# Designing a minibinder against DNA-deoxyinosine glycosylase

The target was a bacterial DNA-deoxyinosine glycosylase.

Target sequence: MIETPDFNLSFEPLIFQNTEILILGSLPGRKSIELNQYYGHSRNRIWSILSYLKEKETPINYNDKKVFLNSLKIGLWDVAKSAIRKGSLDSNIKDERPNNIDLLTKTNPSIRIIGFNGKKSEQMFHKFFKLNPNIKYVSLPSSSPANMAINFENICKKWSQLFL

Starting binder: NEDEEEKIKQSFVEFIKENSDYSEEEAFERIRNKEEDAVQLLLDFKDLLNEKQQQYFIEFVRKEFGEEIADLQED

Predicted starting complex, target first:
């Protein structure tokens, strides 16, 4: 029996029939888990980044966020199915068990781009999976509010790779 | 008031010990350097506080880590 609060589970994939772009995090953050919502922290920049790049209004409630993602042909998941993590720090992730991303891409062949939201996601992906020659892989600066290393203009430039 | 800021600081120090492998000194230094994981500790701790405690915490953060980092903590 695991009694430690450090055990973490990721969400089911948020995927649509027409999804072309899959954005992968490592594990959900504390606020996302609390709200049971992808990128639930109010200051997470993913929504404003995507809104800016696609010239759309930034969605506010989660149902509108799901409609918004579907309209952009974007799905969401995390690389880890489960892990041990002290607090919510990516550097503390241990004992990862991966999600079956190969199965997801096999059953959703419209997915042609995978974006890694942050370095830990990318590192974890390469630990468990080989690159699929039919998929373009893109490294993205983390959308987390804790990422103070890159301003909005520059993070949008990097994230625009998803749409090239 | 400064007594409340000191109480909040001590609670944050305990939070660091429970939610990371950092010592107080290491966490503070990494926050000053704007390291993402260390800054995440500030955001996570703030989310546990009520509205008045958040005001005291933001003032502590401003005094200890400067205006840019404190601004990140405001809604």
């Amino acid at each position: 029996m695991i009694e430690t609060p450090d055990f973490n589970l990721s969400f089911e994939p948020l995927i649509f029939q027409n999804t072309e772009i899959l954005i992968l995090g490592s594990l959900p953050g504390r606020k996302s888990i609390e709200l049971n919502q992808y990128y639930g922290h109010s200051r997470n920049r993913i929504w404003s980044i995507l809104s800016y790049l696609k010239e759309k209004e930034t969605p506010i409630n989660y149902n509108d966020k799901k409609v918004f993602l579907n309209s952009l042909k974007i799905g969401l998941w995390d690389v880890a199915k489960s892990a041990i993590r002290k607090g919510s720090l990516d550097s503390n992730i241990k004992d990862e068990r991966p999600n079956n991303i190969d199965l997801l891409t096999k059953t959703n062949p419209s997915i042609r781009i995978i974006g890694f939201n942050g370095k830990k996601s990318e590192q974890m992906f390469h630990k468990f999976f080989k690159l699929n020659p039919n998929i373009k892989y893109v490294s993205l600066p983390s959308s987390s509010p804790a990422n103070m290393a890159i301003n909005f203009e520059n993070i949008c430039k990097k994230w625009s790779q998803l749409f090239l | 008031n400064e007594d409340e800021e000191e109480k909040i600081k001590q609670s944050f120090v305990e939070f660091i010990k429970e939610n990371s492998d950092y010592s107080e000194e290491e966490a503070f230094e990494r926050i000053r350097n704007k390291e993402e994981d260390a800054v995440q500790l500030l955001l996570d701790f703030k989310d546990l506080l009520n509205e008045k405690q958040q005001q005291y915490f933001i003032e502590f953060v401003r005094k200890e880590f400067g205006e840019e980092i404190a601004d990140l903590q405001e809604d």

All structures and binding changes here were computed by a model that judges predicted interfaces, and none was measured.

## Helix 3 and its neighbours

The first design combined Phe15Tyr, Leu43Phe and Gln73Phe. The binder's Phe15 had grazed target Arg30, Leu43 had rested on target Pro145 and Ala146, and Gln73 had no lasting contact. With these edits, the target was predicted to be held more tightly, and the design became the baseline.

Tyr15 hydrogen-bonded to target Arg30, Phe43 also reached target His41, and the backbone of Phe73 bonded to target Arg43. The added hydroxyl and the broader ring at 43 could both have helped.

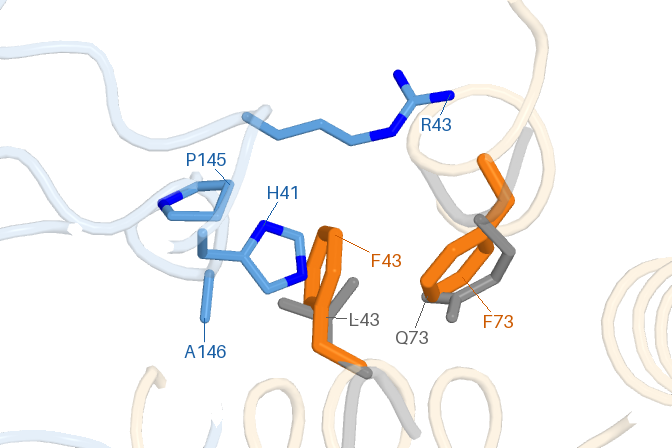
Leu43Phe and Gln73Phe beside target His41, Arg43, Pro145 and Ala146, with old side chains gray, new ones orange and target residues blue. Each close-up shows one of several predicted models, with close polar atoms joined by dashes; the discussion ignores those that don't recur across predictions.

Glu36Asp, Asp37Phe and Asp47Arg altered three acids on helix 3, which had hydrogen-bonded to target Ser142, Ser91 and His41, respectively. The binder's modelled grip loosened sharply, and the baseline stayed.

The model could not place this variant reliably, so its contacts were unknown. Shortening one acid, making another aromatic and reversing the third's charge plausibly disrupted several polar anchors at once.

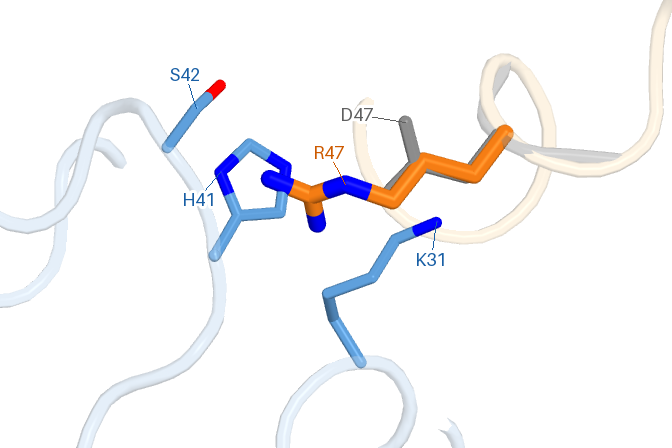
Asp47Arg, overlaid on the earlier pose, near target Lys31, His41 and Ser42.

Gln40Ile and Asp44Thr came next. Gln40 had lain against target Leu89 and Ala146 and bonded to Ser144, while Asp44 had touched target Arg30 and bonded to Ser88. This variant's predicted binding was weaker than the baseline's, and it was dropped.

Ile40 kept the packing but could not form a side-chain hydrogen bond, and Thr44 only brushed its partners. Losing polar contacts to the target's serines was a likely cost.

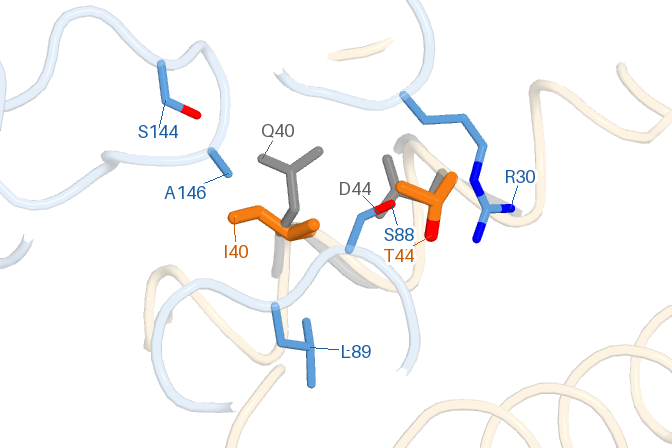
Gln40Ile and Asp44Thr with target Arg30, Ser88, Leu89, Ser144 and Ala146.

Another design made Asp21Glu, Gln40Ser, Leu72Phe and Glu74Val. Besides the Gln40 contacts, these involved Asp21's salt bridge to target Lys86, Leu72's contacts with target Arg43 and Met148, and Glu74's faint touch on that arginine. If adopted, they were expected to hold the target more weakly, so the baseline stood.

Positions 72 and 74 kept similar contacts. Glu21 lost the bridge despite keeping its charge, and Ser40 hardly reached target Leu89 or Ala146, suggesting that length mattered at both sites.

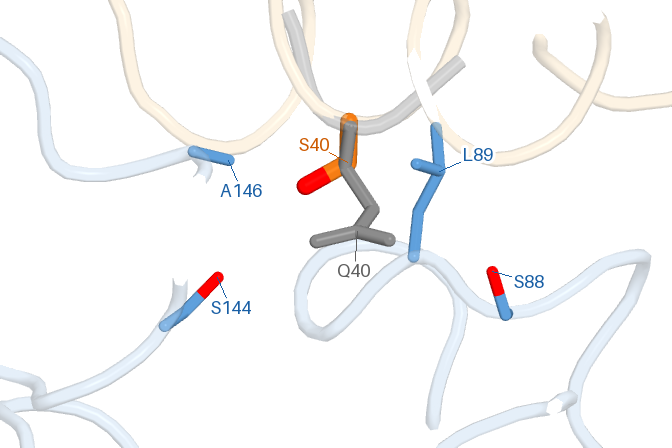
Gln40Ser beside target Ser88, Leu89, Ser144 and Ala146.

## The rim and the target's Lys86–Asn92 stretch

The binder was then altered by Glu18Val, Phe45Leu, Lys52Glu and Lys63Arg. Of the old residues, only Glu18 had met the target, lightly, at Lys86. The predicted grip tightened, and all four edits entered the baseline.

Val18 packed against target Glu3 and Leu45 against target Met1, while positions 52 and 63 stayed clear. This N-terminal packing may have outweighed Gln40's lost contacts with target Ser144 and Ala146, and a new approach of binder Lys46 to the like-charged target Arg43.

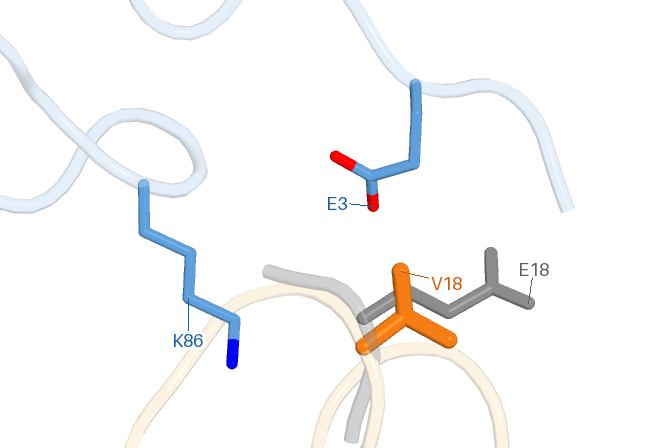
Glu18Val with target Glu3 and Lys86.

Glu5Ile, Asp37Glu and Val61Ile followed. Only Asp37 had been at the interface, lying on target Leu89 and bonding to the side chain and backbone of target Ser91. Computed binding was weaker for this variant, which was set aside.

Glu37 kept those contacts and added a bond to target Asp90's backbone, and neither isoleucine reached the target. Binder Phe73 lost its bond to target Arg43, but the contacts offered no clear explanation.

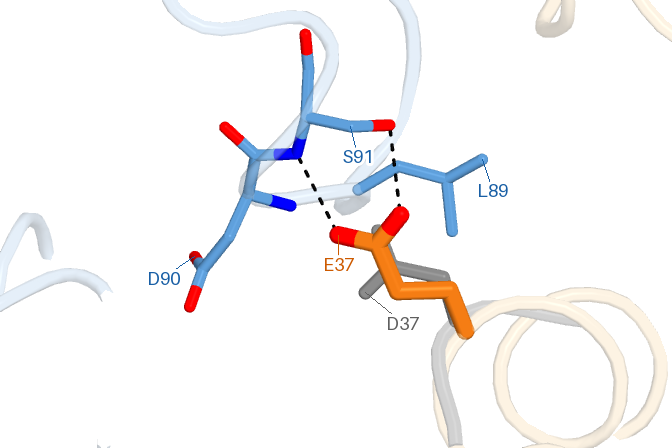
Asp37Glu against target Leu89, Asp90 and Ser91.

Tyr22His, Phe43Met and Phe73Lys replaced three aromatic residues. Tyr22 had skimmed target Leu89 and Ser91, Phe43 had covered target His41, Pro145 and Ala146, and Phe73's backbone had bonded to target Arg43. With these edits, the predicted hold was far weaker, and the baseline remained.

Met43 kept the same partners, but His22 and Lys73 had none, and Tyr15 let go of target Arg30. Flexible methionine may have filled the patch less well than a ring, and lysine may have been repelled by target Arg43.

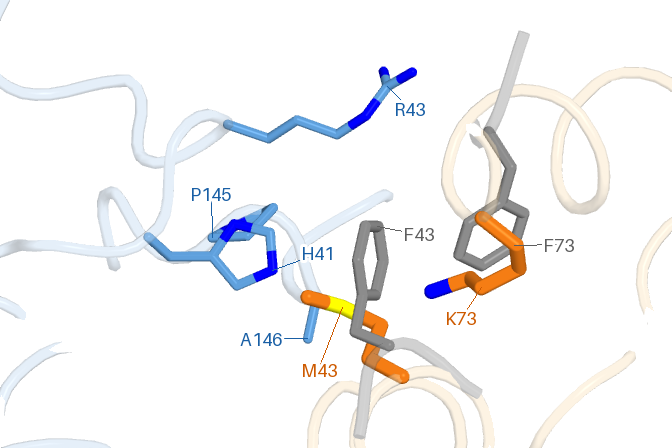
Phe43Met and Phe73Lys near target His41, Arg43, Pro145 and Ala146.

Asn19Val, Lys46Leu, Ile69Glu and Phe73Leu altered residues that had sat by target Gly87, Arg43, Met148 and again Arg43, in that order. The modelled grip loosened, so none was kept.

Val19 added contacts with target Lys86 and Asn92, and Leu46 removed the like-charge pairing. However, Leu73 lost the backbone bond, and Glu69 put a charge against the target's greasy Met148. Either might have cancelled the gains.

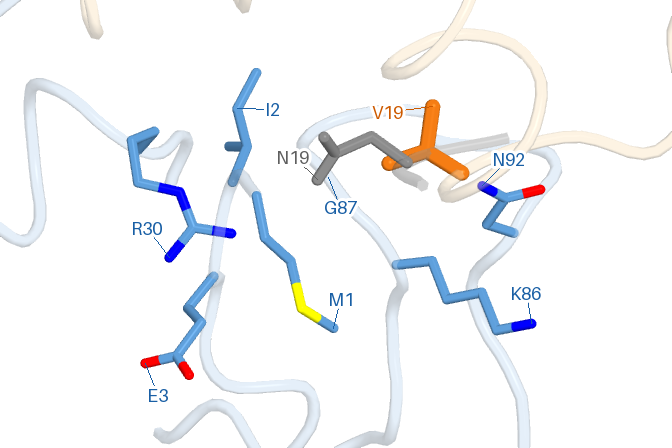
Asn19Val with target residues including Arg30, Lys86, Gly87 and Asn92.

## Around the target's Arg43 and Met148

The next design carried Phe12Trp, Val18Lys, Phe43Tyr and Ile69Trp. Phe12 had made no regular contact, Val18 had touched target Glu3, Phe43 the target's His41–Pro145–Ala146 patch, and Ile69 target Met148. Its predicted binding fell far below the baseline's, and it was discarded.

Tyr43 and Trp69 kept their partners, Trp12 found none, Lys18 made only glancing contacts, and Phe73's bond to target Arg43 disappeared. The extra bulk may have disturbed the binder's fold or seating.

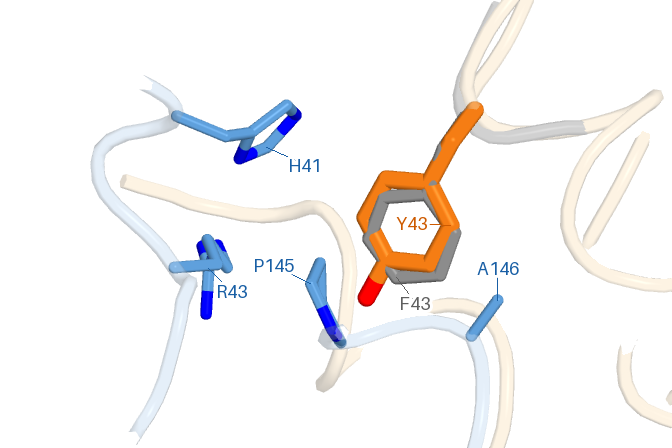
Phe43Tyr beside target His41, Arg43, Pro145 and Ala146.

Lys46His and Leu72Gly were tried together. Lys46 had sat near the positive target Arg43, while Leu72 had bonded to that arginine through its backbone and leaned on target Met148. Once they were made, the target was expected to be held more tightly, and this became the baseline.

Both new residues made only faint contact, but Phe43 now reached target Met148, Gln40 regained target Ala146, and Asp37 bonded to target Asp90's backbone. Easing the repulsion and clearing space may have let helix 3 settle closer.

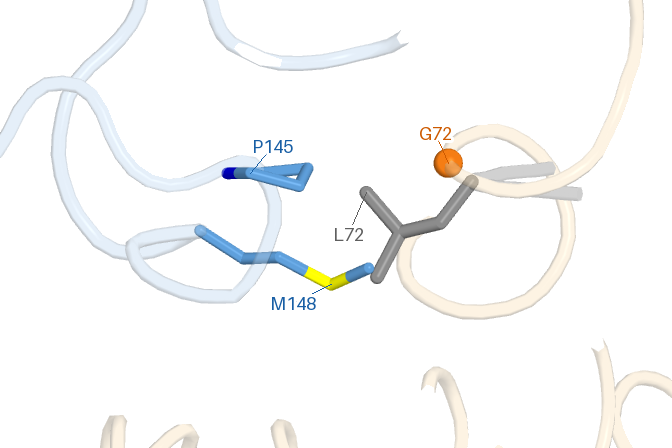
Leu72Gly near target Pro145 and Met148.

Tyr22Ser, Phe43Val and Gly72Asp then altered the binder. Tyr22 and Gly72 had been marginal at the interface, whereas Phe43 had spanned target Arg43, Pro145, Ala146 and Met148. The predicted grip slackened greatly, and the baseline was retained.

Ser22 lost contact, and Val43 missed target Arg43 and Met148. Asp72 picked up both, but the binder's Phe73 and Asp75 lost their bonds to the arginine. Valine was probably too small to replace the ring.

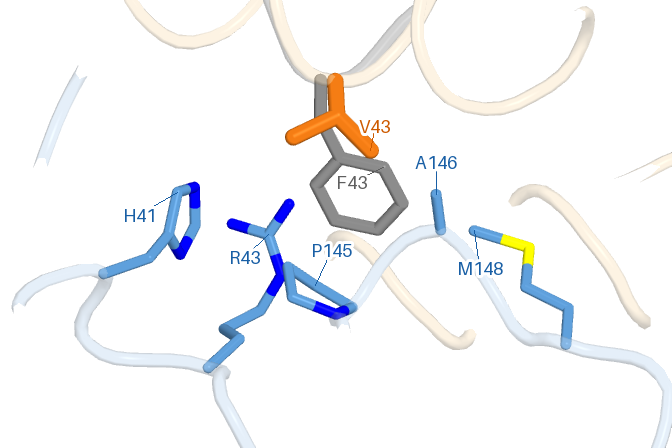
Phe43Val among target His41, Arg43, Pro145, Ala146 and Met148.

## The binder's loops and helix 3 acids

Tyr22Phe was paired with Asp37Glu. Tyr22 had brushed target Leu89 and Ser91, while Asp37 had packed on both and on Asp90, with hydrogen bonds to Asp90 and Ser91. This variant was computed to bind more weakly and was not kept.

Phe22 only grazed target Leu89, and Glu37 kept the bonds but not the Asp90 packing. Binder Ser20 also lost its backbone bond to target Lys86. These small shifts did not identify a cause.

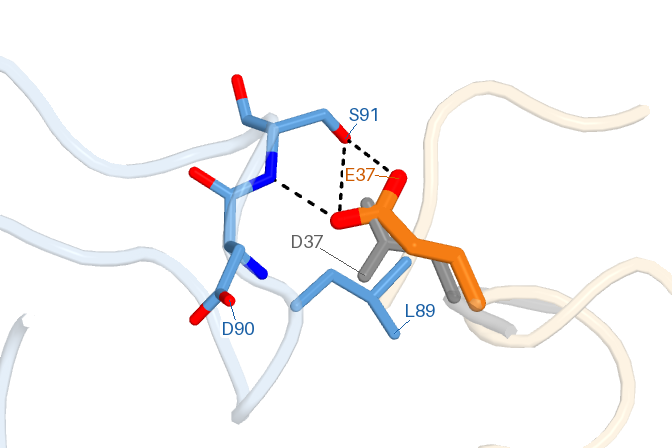
Asp37Glu with target Leu89, Asp90 and Ser91.

Asp21Pro, Lys34Arg, Asp47Glu and Gly72Glu came as a set. Asp21 had paired with target Lys86, Lys34 had rested on target Met148, Asp47 had bonded to target His41, and Gly72 had made little contact. With the set in place, the modelled hold was much weaker, leaving the baseline unchanged.

Pro21 and Arg34 lost contact, and Glu47 lost the bond. Glu72 reached target Arg43 and Met148, but Phe43 came off the methionine. Even charge-preserving swaps appeared to upset the geometry.

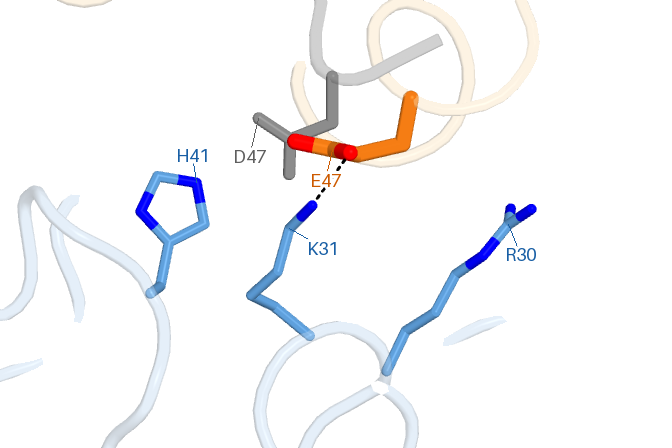
Asp47Glu near target Arg30, Lys31 and His41.

Asp37Glu altered the contact with target Leu89, Asp90 and Ser91 again, this time alongside Asp71Gln, at a position with no persistent partner. The predicted grip stayed about as it was, and so did the baseline.

Gln71 remained clear of the target. Glu37 kept the aspartate's contacts, though its charge came close to target Asp90. Glutamate thus seemed tolerable here, without any evident advantage.

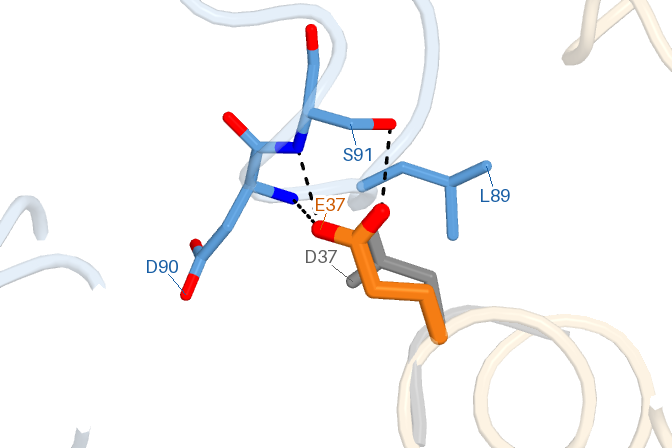
Asp37Glu alongside target Leu89, Asp90 and Ser91.

Phe43Tyr and Asp75Tyr changed two partners of target Arg43, one that had packed against it and one that had formed a salt bridge. Predicted binding for this variant was far weaker, and it was dropped.

Tyr43 kept target Pro145, Ala146 and Met148 but left the arginine, and Tyr75 traded the bridge for packing. A hydroxyl may have been awkward on the largely nonpolar patch under position 43.

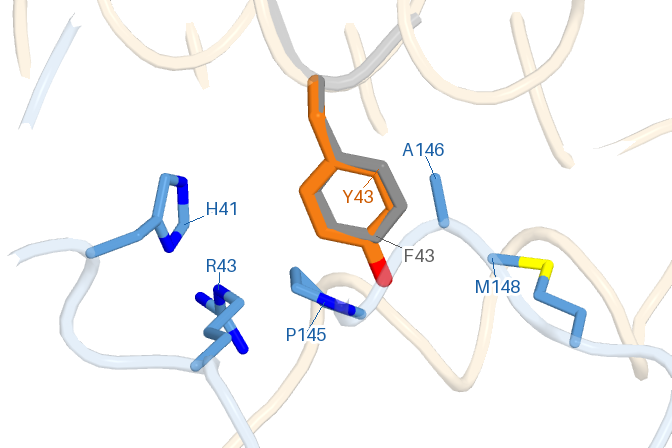
Phe43Tyr with target His41, Arg43, Pro145, Ala146 and Met148.

Tyr22Thr and Asp75Tyr replaced the light touch on target Leu89 and Ser91 and the same salt bridge. If adopted, they were expected to weaken the hold, so the baseline stayed.

Neither new residue kept a contact, and bonds to target Arg30 and Lys86 vanished. The milder decline than in the previous design hinted that Tyr43 had been costly there, although the accompanying edits differed.

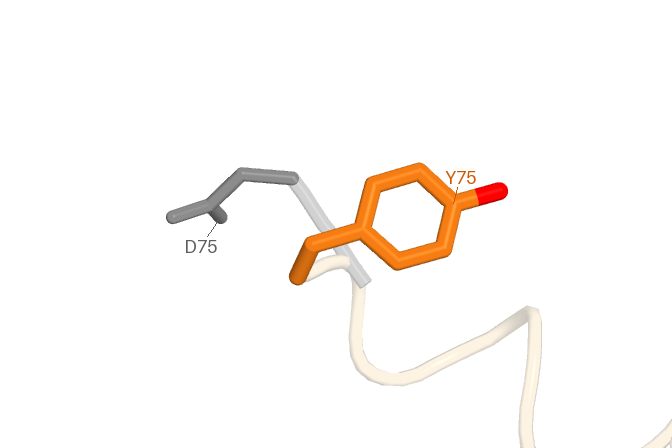
Asp75Tyr, with the old binder overlaid on the new pose and no target residue near enough to draw.

Ser20Lys and Asp21Glu altered the loop that had held target Lys86 through a backbone bond and a salt bridge. The computed grip loosened, and the pair was left out.

Lys20 turned to target Leu89 and Ser91, while binder Asp37 lost contacts with target Leu89 and Asp90. Glu21 again made no bridge. The lysine may have intruded on Asp37's site.

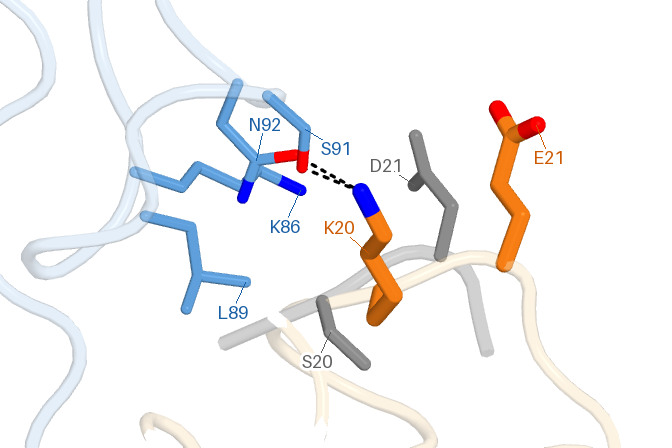
Ser20Lys and Asp21Glu near target Lys86, Leu89, Ser91 and Asn92.

## The binder's C-terminal end

Another design combined Tyr22Asn, Gly72Ser, Glu74Lys and Asp75Asn. Tyr22 and Gly72 had touched the target only lightly, while Glu74's backbone and Asp75's charge had engaged target Arg43. Its predicted binding was on par with the baseline, which was kept.

Asn22 lost contact and Asn75 lost the bridge, but the backbones of Ser72 and Lys74 both bonded to the arginine. Backbone bonds can survive a side-chain swap and may have compensated.

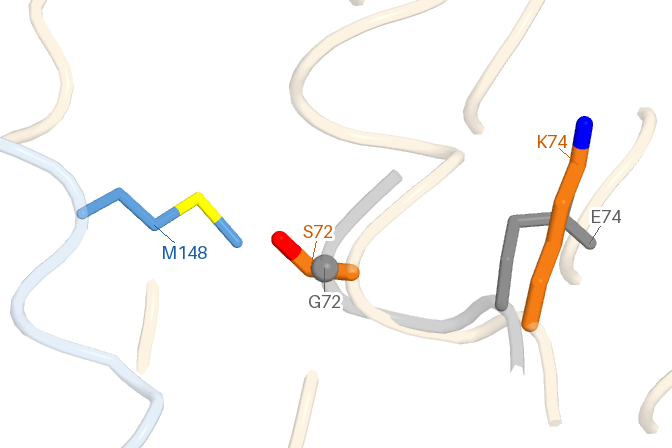
Gly72Ser and Glu74Lys with target Met148.

Lys34Glu and Phe73Asp replaced two residues that had packed on target Met148, with Phe73 also bonding to target Arg43. With these edits, the predicted hold was far weaker, and neither was adopted.

No dependable binding position emerged, so the new contacts were uncertain. Two carboxylates probably made poor replacements for the lysine's carbon chain and the phenyl ring around a methionine.

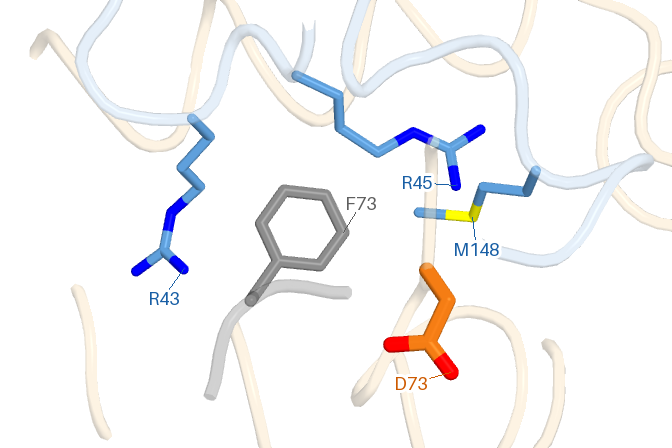
Phe73Asp, overlaid on the earlier pose, near target Arg43, Arg45 and Met148.

## What this target wants

The best design carried Phe15Tyr, Glu18Val, Leu43Phe, Phe45Leu, Lys46His, Lys52Glu, Lys63Arg, Leu72Gly and Gln73Phe. It was predicted to bind far better than the start, with a confidently modelled interface.

Final binder: NEDEEEKIKQSFVEYIKVNSDYSEEEAFERIRNKEEDAVQLLFDLHDLLNEEQQQYFIEFVRREFGEEIADGFED

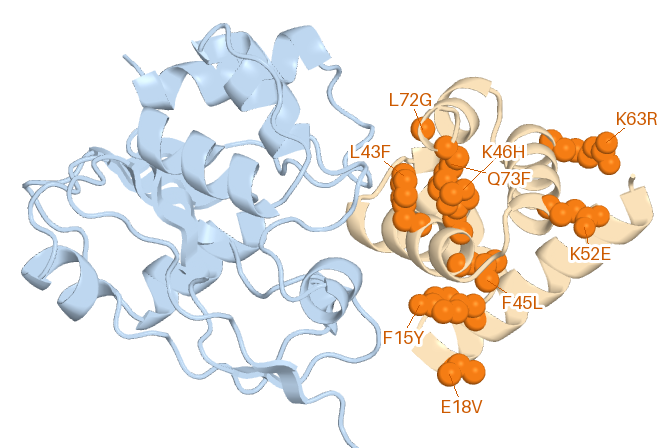
The whole final complex, with the target pale blue, the binder pale orange and side chains that differ from the start as orange spheres.

Because edits came in groups, each position's preference was an inference. The predictions favored nonpolar cover for the target's Pro145, Ala146 and Met148, supplied by binder Phe43 with Val39, Ile69, Phe73 and the carbon chain of Lys34. Binder Gln40 and Leu41 covered target Leu89.

Around that packing, the predictions favored polar groups of the right length. Binder Glu36, Asp37, Asp44 and Asp47 bonded to target Ser142, Ser91, Ser88 and His41, respectively. Binder Tyr15 met target Arg30, and Asp21 paired with target Lys86. Near target Arg43, they favored neutral histidine at binder position 46, a small residue at 72 and backbone bonds from the tail, where Asp75's salt bridge appeared replaceable.

The predictions argued against replacing the binder's Phe43 (even with tyrosine), Phe73, Gln40 or Asp21, and against crowding the target's Met148 with acids.